Side-chain edits in a minibinder against a Bacillus UPF0310 protein

The target is the UPF0310 protein in the gntR 5' region, from the Bacillus subtilis group: MLADAEWNEKKVLDRRTSRDHVLKGVSGGFAQLCHGKEAPLKRMNPDDWIIYYSPKQNLKDDAPYQKFTAVGEVSDNRVYKVHAGEGFSPYRRKINFLKCRETPIHPFIPNLSFIKNKRHWGYSFRFGHIEISEHDFKLIVKQMVKI

The starting design is a 65-residue minibinder: DDDDDSDDRDSVILIARRKPGSPFSRFLRALRAELIQALNGGSPEEIERARRELRERYDAFMDEQ

Here is the predicted structure of the unmutated complex.
Amino acid sequence: MLADAEWNEKKVLDRRTSRDHVLKGVSGGFAQLCHGKEAPLKRMNPDDWIIYYSPKQNLKDDAPYQKFTAVGEVSDNRVYKVHAGEGFSPYRRKINFLKCRETPIHPFIPNLSFIKNKRHWGYSFRFGHIEISEHDFKLIVKQMVKI
Amino acid sequence: DDDDDSDDRDSVILIARRKPGSPFSRFLRALRAELIQALNGGSPEEIERARRELRERYDAFMDEQ
């Protein structure tokens, strides 16, 4: 009985979606990647810029979202650990996010150099992080940032 | 392999590398600072004028080759 209750409680907690994962990071001023792992964050340097791409909005809705959803500057060199409860202690990196509008990816696809196969452009996003050129960054940010 | 994580499995980060002190990073930091300062000190009319001027400078900078 107690083991069954613990199992069901863990199962419910594991069903939490990353629907608002980007929004949590924007609200808290941080990036978190790959189950809270340290290594991907350590590859970032101060003055680097990041853009979030979100293929889906949430697990409840299978409809594609396919938008750039956040943009920010890596503010310092510190990768820090937080205690998120339930034995979960993810690593984070402080990001100075810009006020922006979410922007569909589709008009950009023909001109983004990091997308090698335009017919199968989704394959470019198979990894959790991608390095992009200044050219690609400017194309995207020009449409996202509202002053 | 699939780096599936409930925290970030649906979103991907694009990283644009900058050299320390790059013109782009310096410009955006300066622009952001001016906007914050205007929001803290101006009447609504002064804030809107500052936003319009900042947008014009942003557009000009972003259109440079």
């Amino acid at each position: 009985m107690l083991a069954d209750a613990e199992w069901n409680e863990k199962k419910v907690l594991d069903r939490r979606t990353s629907r608002d994962h980007v929004l949590k990071g924007v609200s808290g001023g941080f990036a978190q990647l790959c189950h809270g792992k340290e290594a991907p964050l350590k590859r970032m340097n101060p003055d680097d810029w990041i853009i979030y791409y979100s293929p889906k909005q949430n697990l409840k809705d299978d409809a594609p979202y396919q938008k750039f959803t956040a943009v920010g500057e890596v503010s310092d060199n510190r990768v820090y650990k937080v205690h998120a409860g339930e034995g979960f202690s993810p690593y984070r990196r402080k990001i100075n996010f810009l006020k922006c509008r979410e922007t569909p990816i589709h008009p950009f696809i023909p001109n983004l150099s990091f997308i090698k196969n335009k017919r199968h452009w989704g394959y470019s996003f198979r990894f959790g992080h991608i390095e992009i050129s200044e050219h690609d960054f400017k194309l995207i940010v020009k449409q996202m940032v509202k002053i | 392999d699939d780096d599936d994580d409930s925290d970030d499995r649906d979103s991907v980060i694009l990283i644009a590398r900058r050299k320390p002190g790059s013109p782009f990073s310096r410009f955006l930091r300066a622009l952001r600072a001016e906007l914050i300062q205007a929001l803290n000190g101006g009447s609504p009319e002064e804030i809107e004028r500052a936003r319009r001027e900042l947008r014009e400078r942003y557009d000009a900078f972003m259109d440079e080759q």

At the site, binder residues V12 to A16 form a strand that pairs with the target backbone along W49 to Y53 on one side and G128 to I132 on the other. The following binder loop meets the target's acidic D47, D48, E131 and E134, while two binder helices cover target W49 and the stretch from F137 to I147.

Effects on binding are inferred from computed structures of the complex and computed assessments of their interfaces; nothing is measured. Each step edits the best binder so far, called the reference.

1. R29N+R55Y gives a predicted loss against the starting design. Binder R29, in the first helix, forms salt bridges with target D47 and E73, whereas R55, in the second, only grazes the target's C-terminal end. The variant cannot be placed reliably. Losing the charge pairing is a plausible cause, but the two edits are not separated.

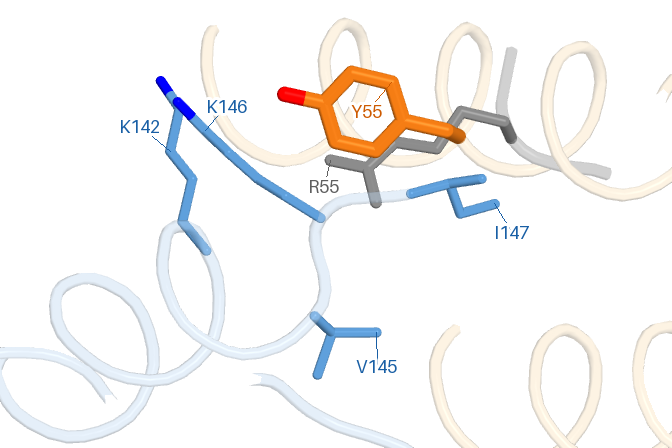
R55Y near target K142, V145, K146 and I147, with the old side chain gray, the new one orange and target residues blue. Only one of the repeated predictions is pictured each time, with dashes for its possible hydrogen bonds; the text counts only contacts that most of the models share.

2. With R32V, in the first helix, computed binding stays about level. The arginine only brushes target L98 and the valine makes no lasting contact, so there seems little to lose here in this pose. The starting design remains the reference.

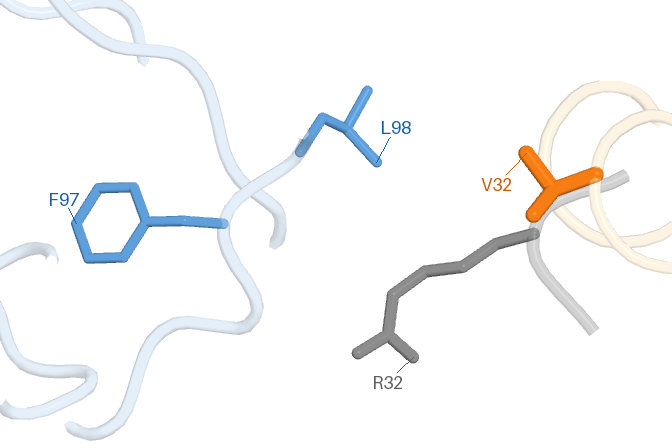
R32V beside target F97 and L98.

3. Predicted affinity decreases with F24K. The phenylalanine, in the first helix, rests against target F137 and K138, and the lysine variant has no dependable pose. Probably the edit both removes aromatic packing and brings a positive charge close to the target's lysine.

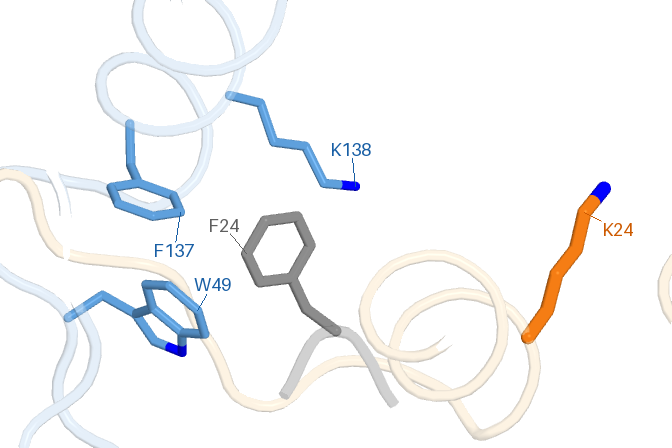
F24K, laid onto the earlier design's pose, with target W49, F137 and K138.

4. R17D, in the loop after the strand, leaves predicted affinity essentially unchanged and is not kept. The arginine forms salt bridges with target D48 and E131 and a hydrogen bond to the backbone of R43. With aspartate the binder shifts: residue 17 pairs its backbone with target I132, and the first helix picks up packing on target L98, V141 and I147. These additions may offset the lost charge pairs.

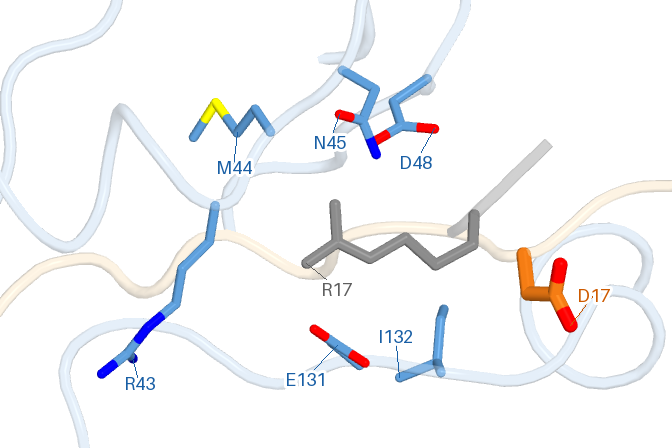
R17D among target R43, D48, E131 and I132.

5. I13P, in the strand, brings a large predicted gain and becomes the reference. Isoleucine contacts target L33, M44, I50 and Y52 and makes backbone hydrogen bonds with G128 and I130. Proline, lacking an amide hydrogen, keeps only the bond to I130 and nestles against target L33, I50, G128 and H129. Binder S11, I15 and A16 gain packing too. The ring may hold the backbone in a shape that suits the site, outweighing the lost bond.

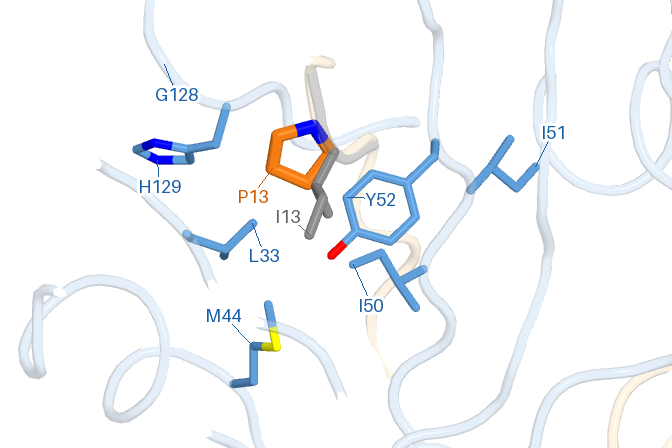
I13P with target L33, I50, Y52, G128 and H129.

6. Computed binding goes down with R17L. Leucine gives up the arginine's bonds to target R43, D48 and E131, and in a shifted pose it scarcely reaches D48 and I132. Since aspartate is tolerated, albeit in the earlier reference, the trouble may be a hydrophobic group in polar surroundings more than the missing positive charge.

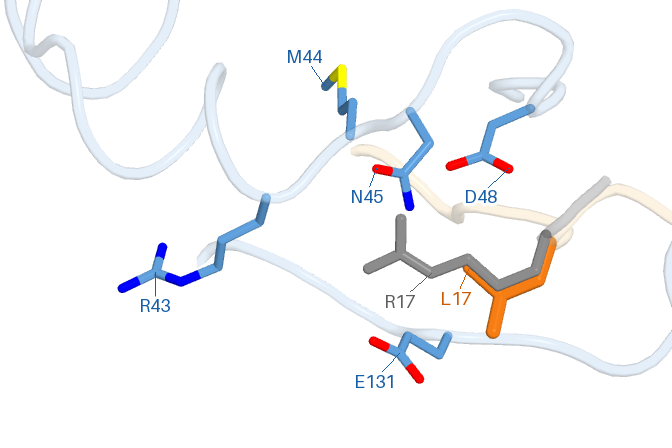
R17L near target R43, D48 and E131.

7. L14V causes a large predicted loss. From the middle of the strand, leucine reaches target I51, F114 and I132. Valine keeps the backbone pairing with I51 and touches I51 and I132, but falls short of F114. Although valine generally favors strands, side-chain length appears to matter more in this hydrophobic pocket.

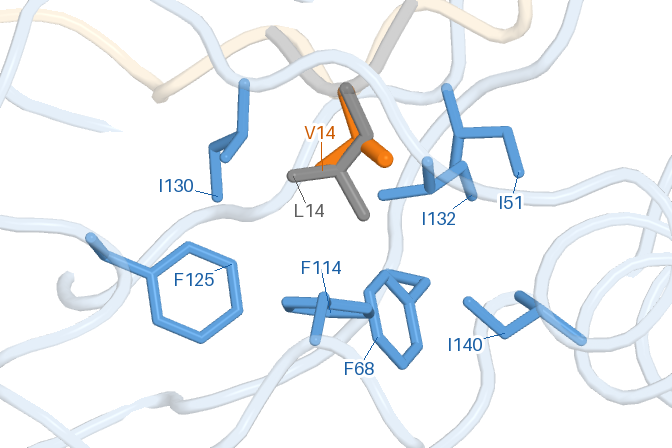
L14V amid target I51, F68, F114, F125 and I132.

8. With R32S+L54M, predicted affinity decreases sharply. In the current reference, binder R32 lies along target N96 and L98 and hydrogen-bonds to the backbone of F97, while binder L54, in the second helix, hardly meets target I147. No trustworthy pose emerges for the variant. Serine may forfeit those contacts, or methionine may disturb the binder's helices; the earlier tolerance of R32V cautions against blaming position 32 alone.

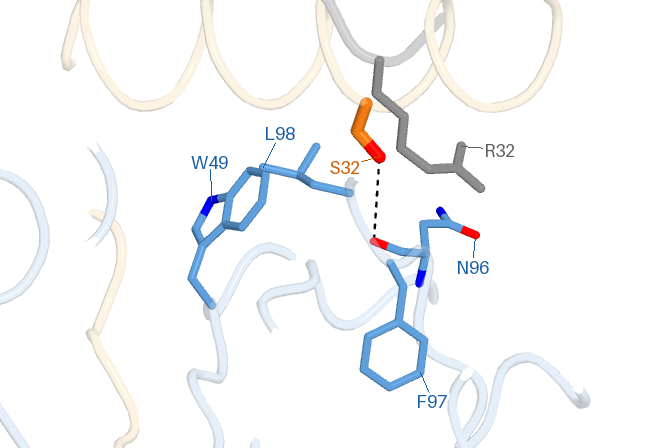
R32S beside target W49, N96, F97 and L98.

9. Y58F, in the second helix, sends computed binding far down. Tyrosine hydrogen-bonds to the backbone of target K142 and leans on V145 and I147. Phenylalanine still touches all of these, and V141 as well, but cannot form the bond. The hydroxyl therefore seems to anchor this helix in a way that packing does not replace.

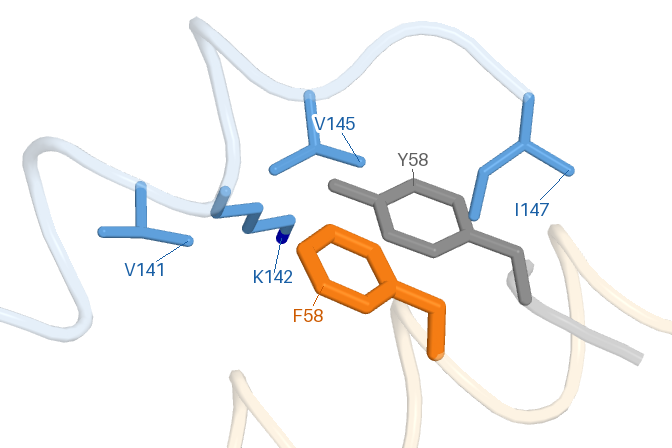
Y58F with target V141, K142, V145 and I147.

10. A large predicted loss follows L31Q. This leucine of the first helix sits against target I147, and with glutamine the binder's placement becomes uncertain. A polar amide is probably a poor partner for that aliphatic side chain, and it may also weaken the binder's own core.

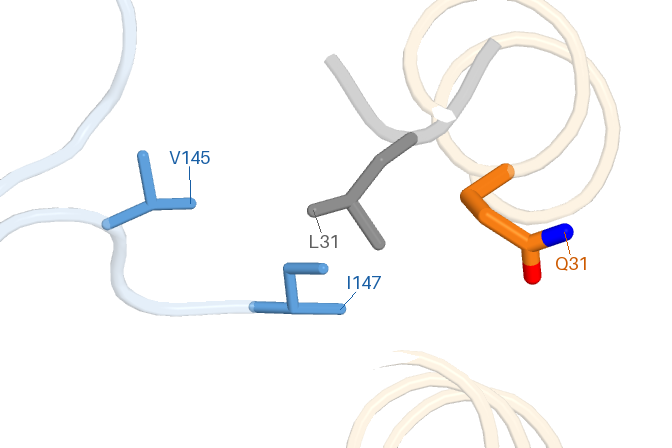
L31Q near target V145 and I147.

11. Predicted affinity decreases greatly with R17H+R18P. Histidine hydrogen-bonds to target D48 but lacks the arginine's salt bridges and its link to target R43. Proline preserves the contact of binder R18 with target D47, yet loses the backbone hydrogen bond to D48. Both helices also lose contacts with target I147. Either edit could be responsible, perhaps by reshaping the loop that positions those helices.

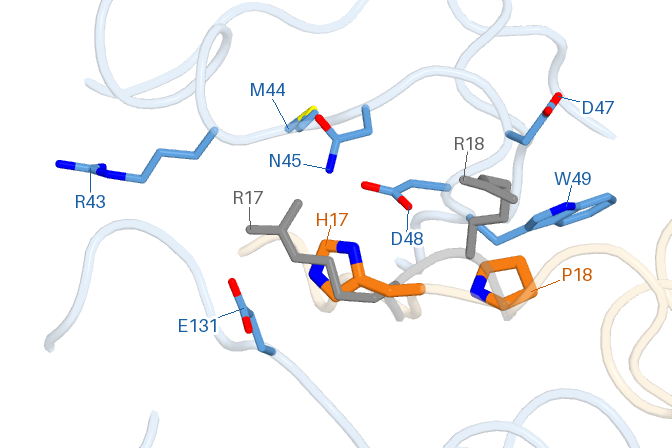
R17H+R18P among target R43, D47, D48 and E131.

12. D3T+P13V produces a large predicted loss. Binder position 3, in the N-terminal loop, has no persistent target contact with either side chain. Valine at 13 restores the isoleucine's backbone bond to target G128 and contact with Y52, while the packing that binder S11, I15 and A16 gained with proline disappears. This reversal of step 5 points to the removal of proline, though D3T may contribute.

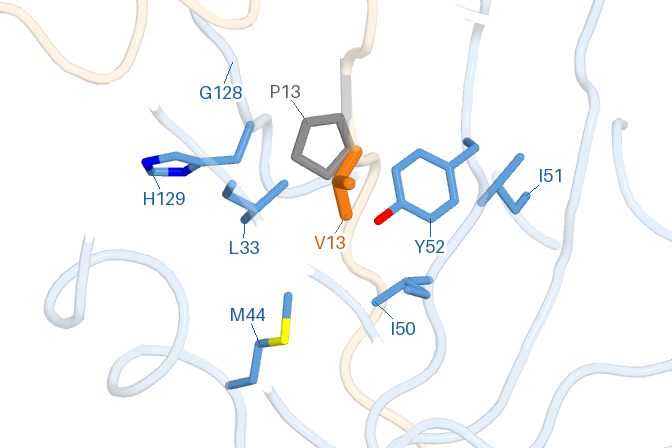
P13V with target L33, I50, Y52, G128 and H129.

13. Computed binding goes down steeply with L28Y. Leucine, in the first helix, fits among target W49, L98, F137 and V141, whereas tyrosine touches only L98. Nearby, binder R32 loses its hold on target N96 to L98. The hollow is probably too tight for a large, rigid ring with a polar tip.

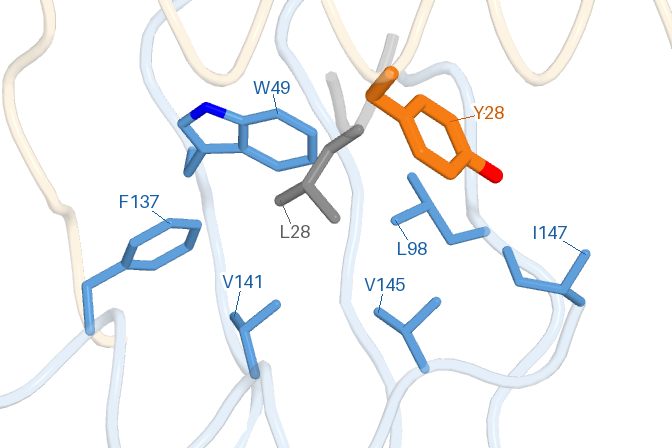
L28Y amid target W49, L98, F137 and V141.

14. V12A, at the start of the strand, results in a large predicted loss. Valine pairs its backbone with target Y53 and contacts F125 and I130. With alanine the pose moves, residue 12 meets target H129 instead, and binder S11 loses its bonds to target S18 and S54. The branched side chain likely helps seat this end of the strand.

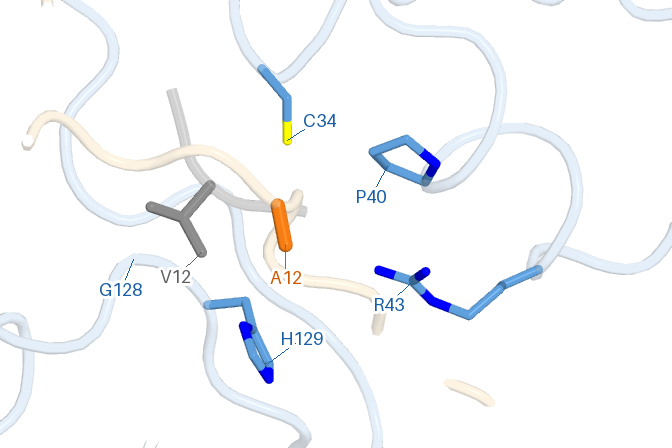
V12A, with the old binder laid onto the new pose, near target C34, G128 and H129.

15. Predicted affinity increases with S11V+K19R, and both edits enter the reference. Just before the strand, valine trades the serine's hydrogen bonds to target S18 and S54 for nonpolar contact with Y52. In the loop after the strand, arginine keeps the lysine's salt bridge to target E134 and adds packing against it. Binder D7 and D8 also gain contact with target H21. Either edit, or both, could account for the gain.

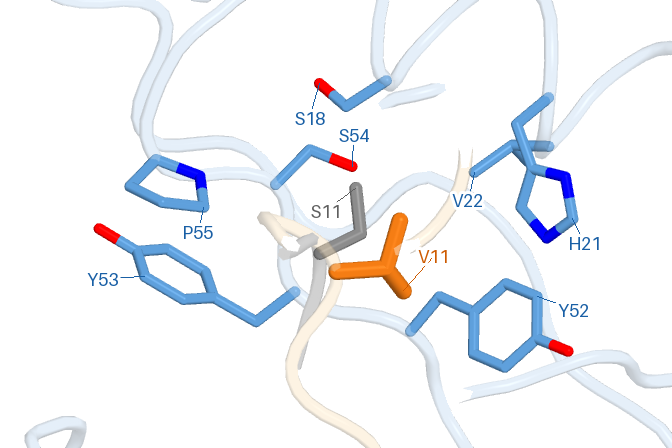
S11V beside target S18, H21, Y52 and S54.

16. Y58F, now made in the new reference, again gives a large predicted loss. The ring lies against target V141, K142 and V145, but the hydrogen bond to the K142 backbone is gone, as is the contact with I147. The same result in two backgrounds strengthens the case for the hydroxyl.

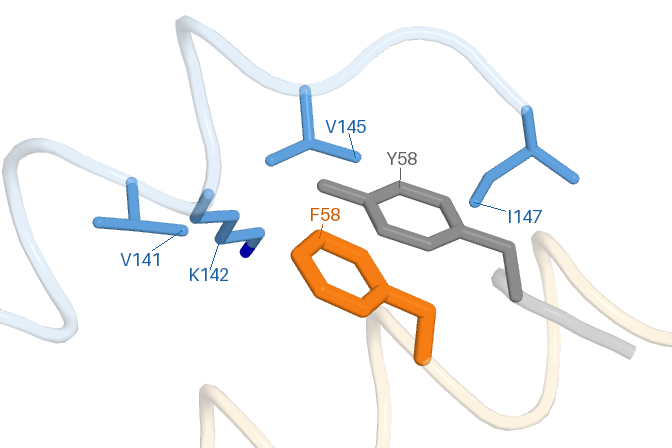
Y58F alongside target V141, K142, V145 and I147.

17. R17K makes little difference to computed binding, and the reference stands. Lysine retains the hydrogen bond to the backbone of target R43 and the salt bridge with D48, and still touches E131 without forming a salt bridge there. A long, flexible cation apparently covers most of the arginine's role.

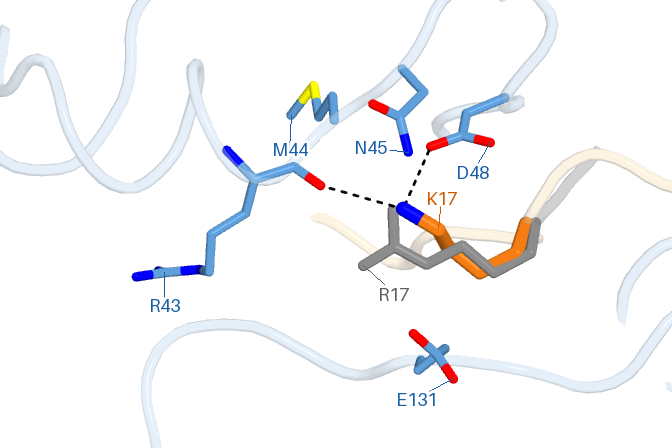
R17K among target R43, D48 and E131.

The best design carries I13P+S11V+K19R and shows a large predicted gain over the start: DDDDDSDDRDVVPLIARRRPGSPFSRFLRALRAELIQALNGGSPEEIERARRELRERYDAFMDEQ

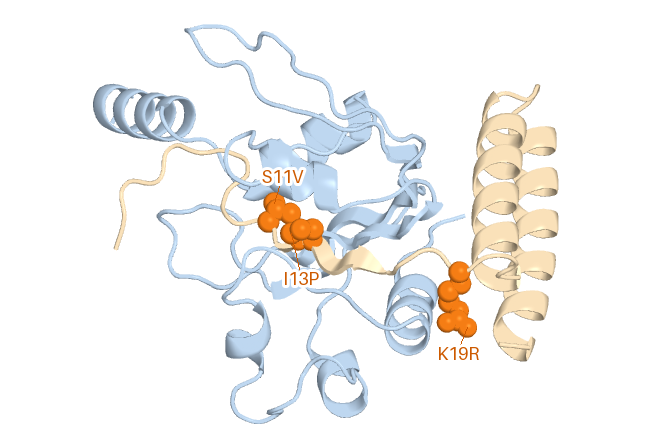
The whole final complex, with the target pale blue, the binder pale orange and the side chains that differ from the start as orange spheres.

The predictions favor a binder whose strand pairs with the target on both edges and carries closely fitted nonpolar side chains: valine at 12, proline at 13, and at 14 a leucine long enough to reach target F114. Flanking that strand, valine at 11 and arginine at 19 are favored as a pair. Binder position 17, facing target D48 and E131, accepts arginine or lysine, and in the starting background even aspartate with a shifted pose.

On the binder's helices, the predictions favor phenylalanine at 24 and leucines at 28 and 31 against the target's hydrophobic surface, with tyrosine at 58 bonding to the backbone of target K142. They argue against shortening binder residues 12 or 14, placing leucine at 17, introducing polar groups at 24 or 31, enlarging 28 to tyrosine, and removing the hydroxyl at 58.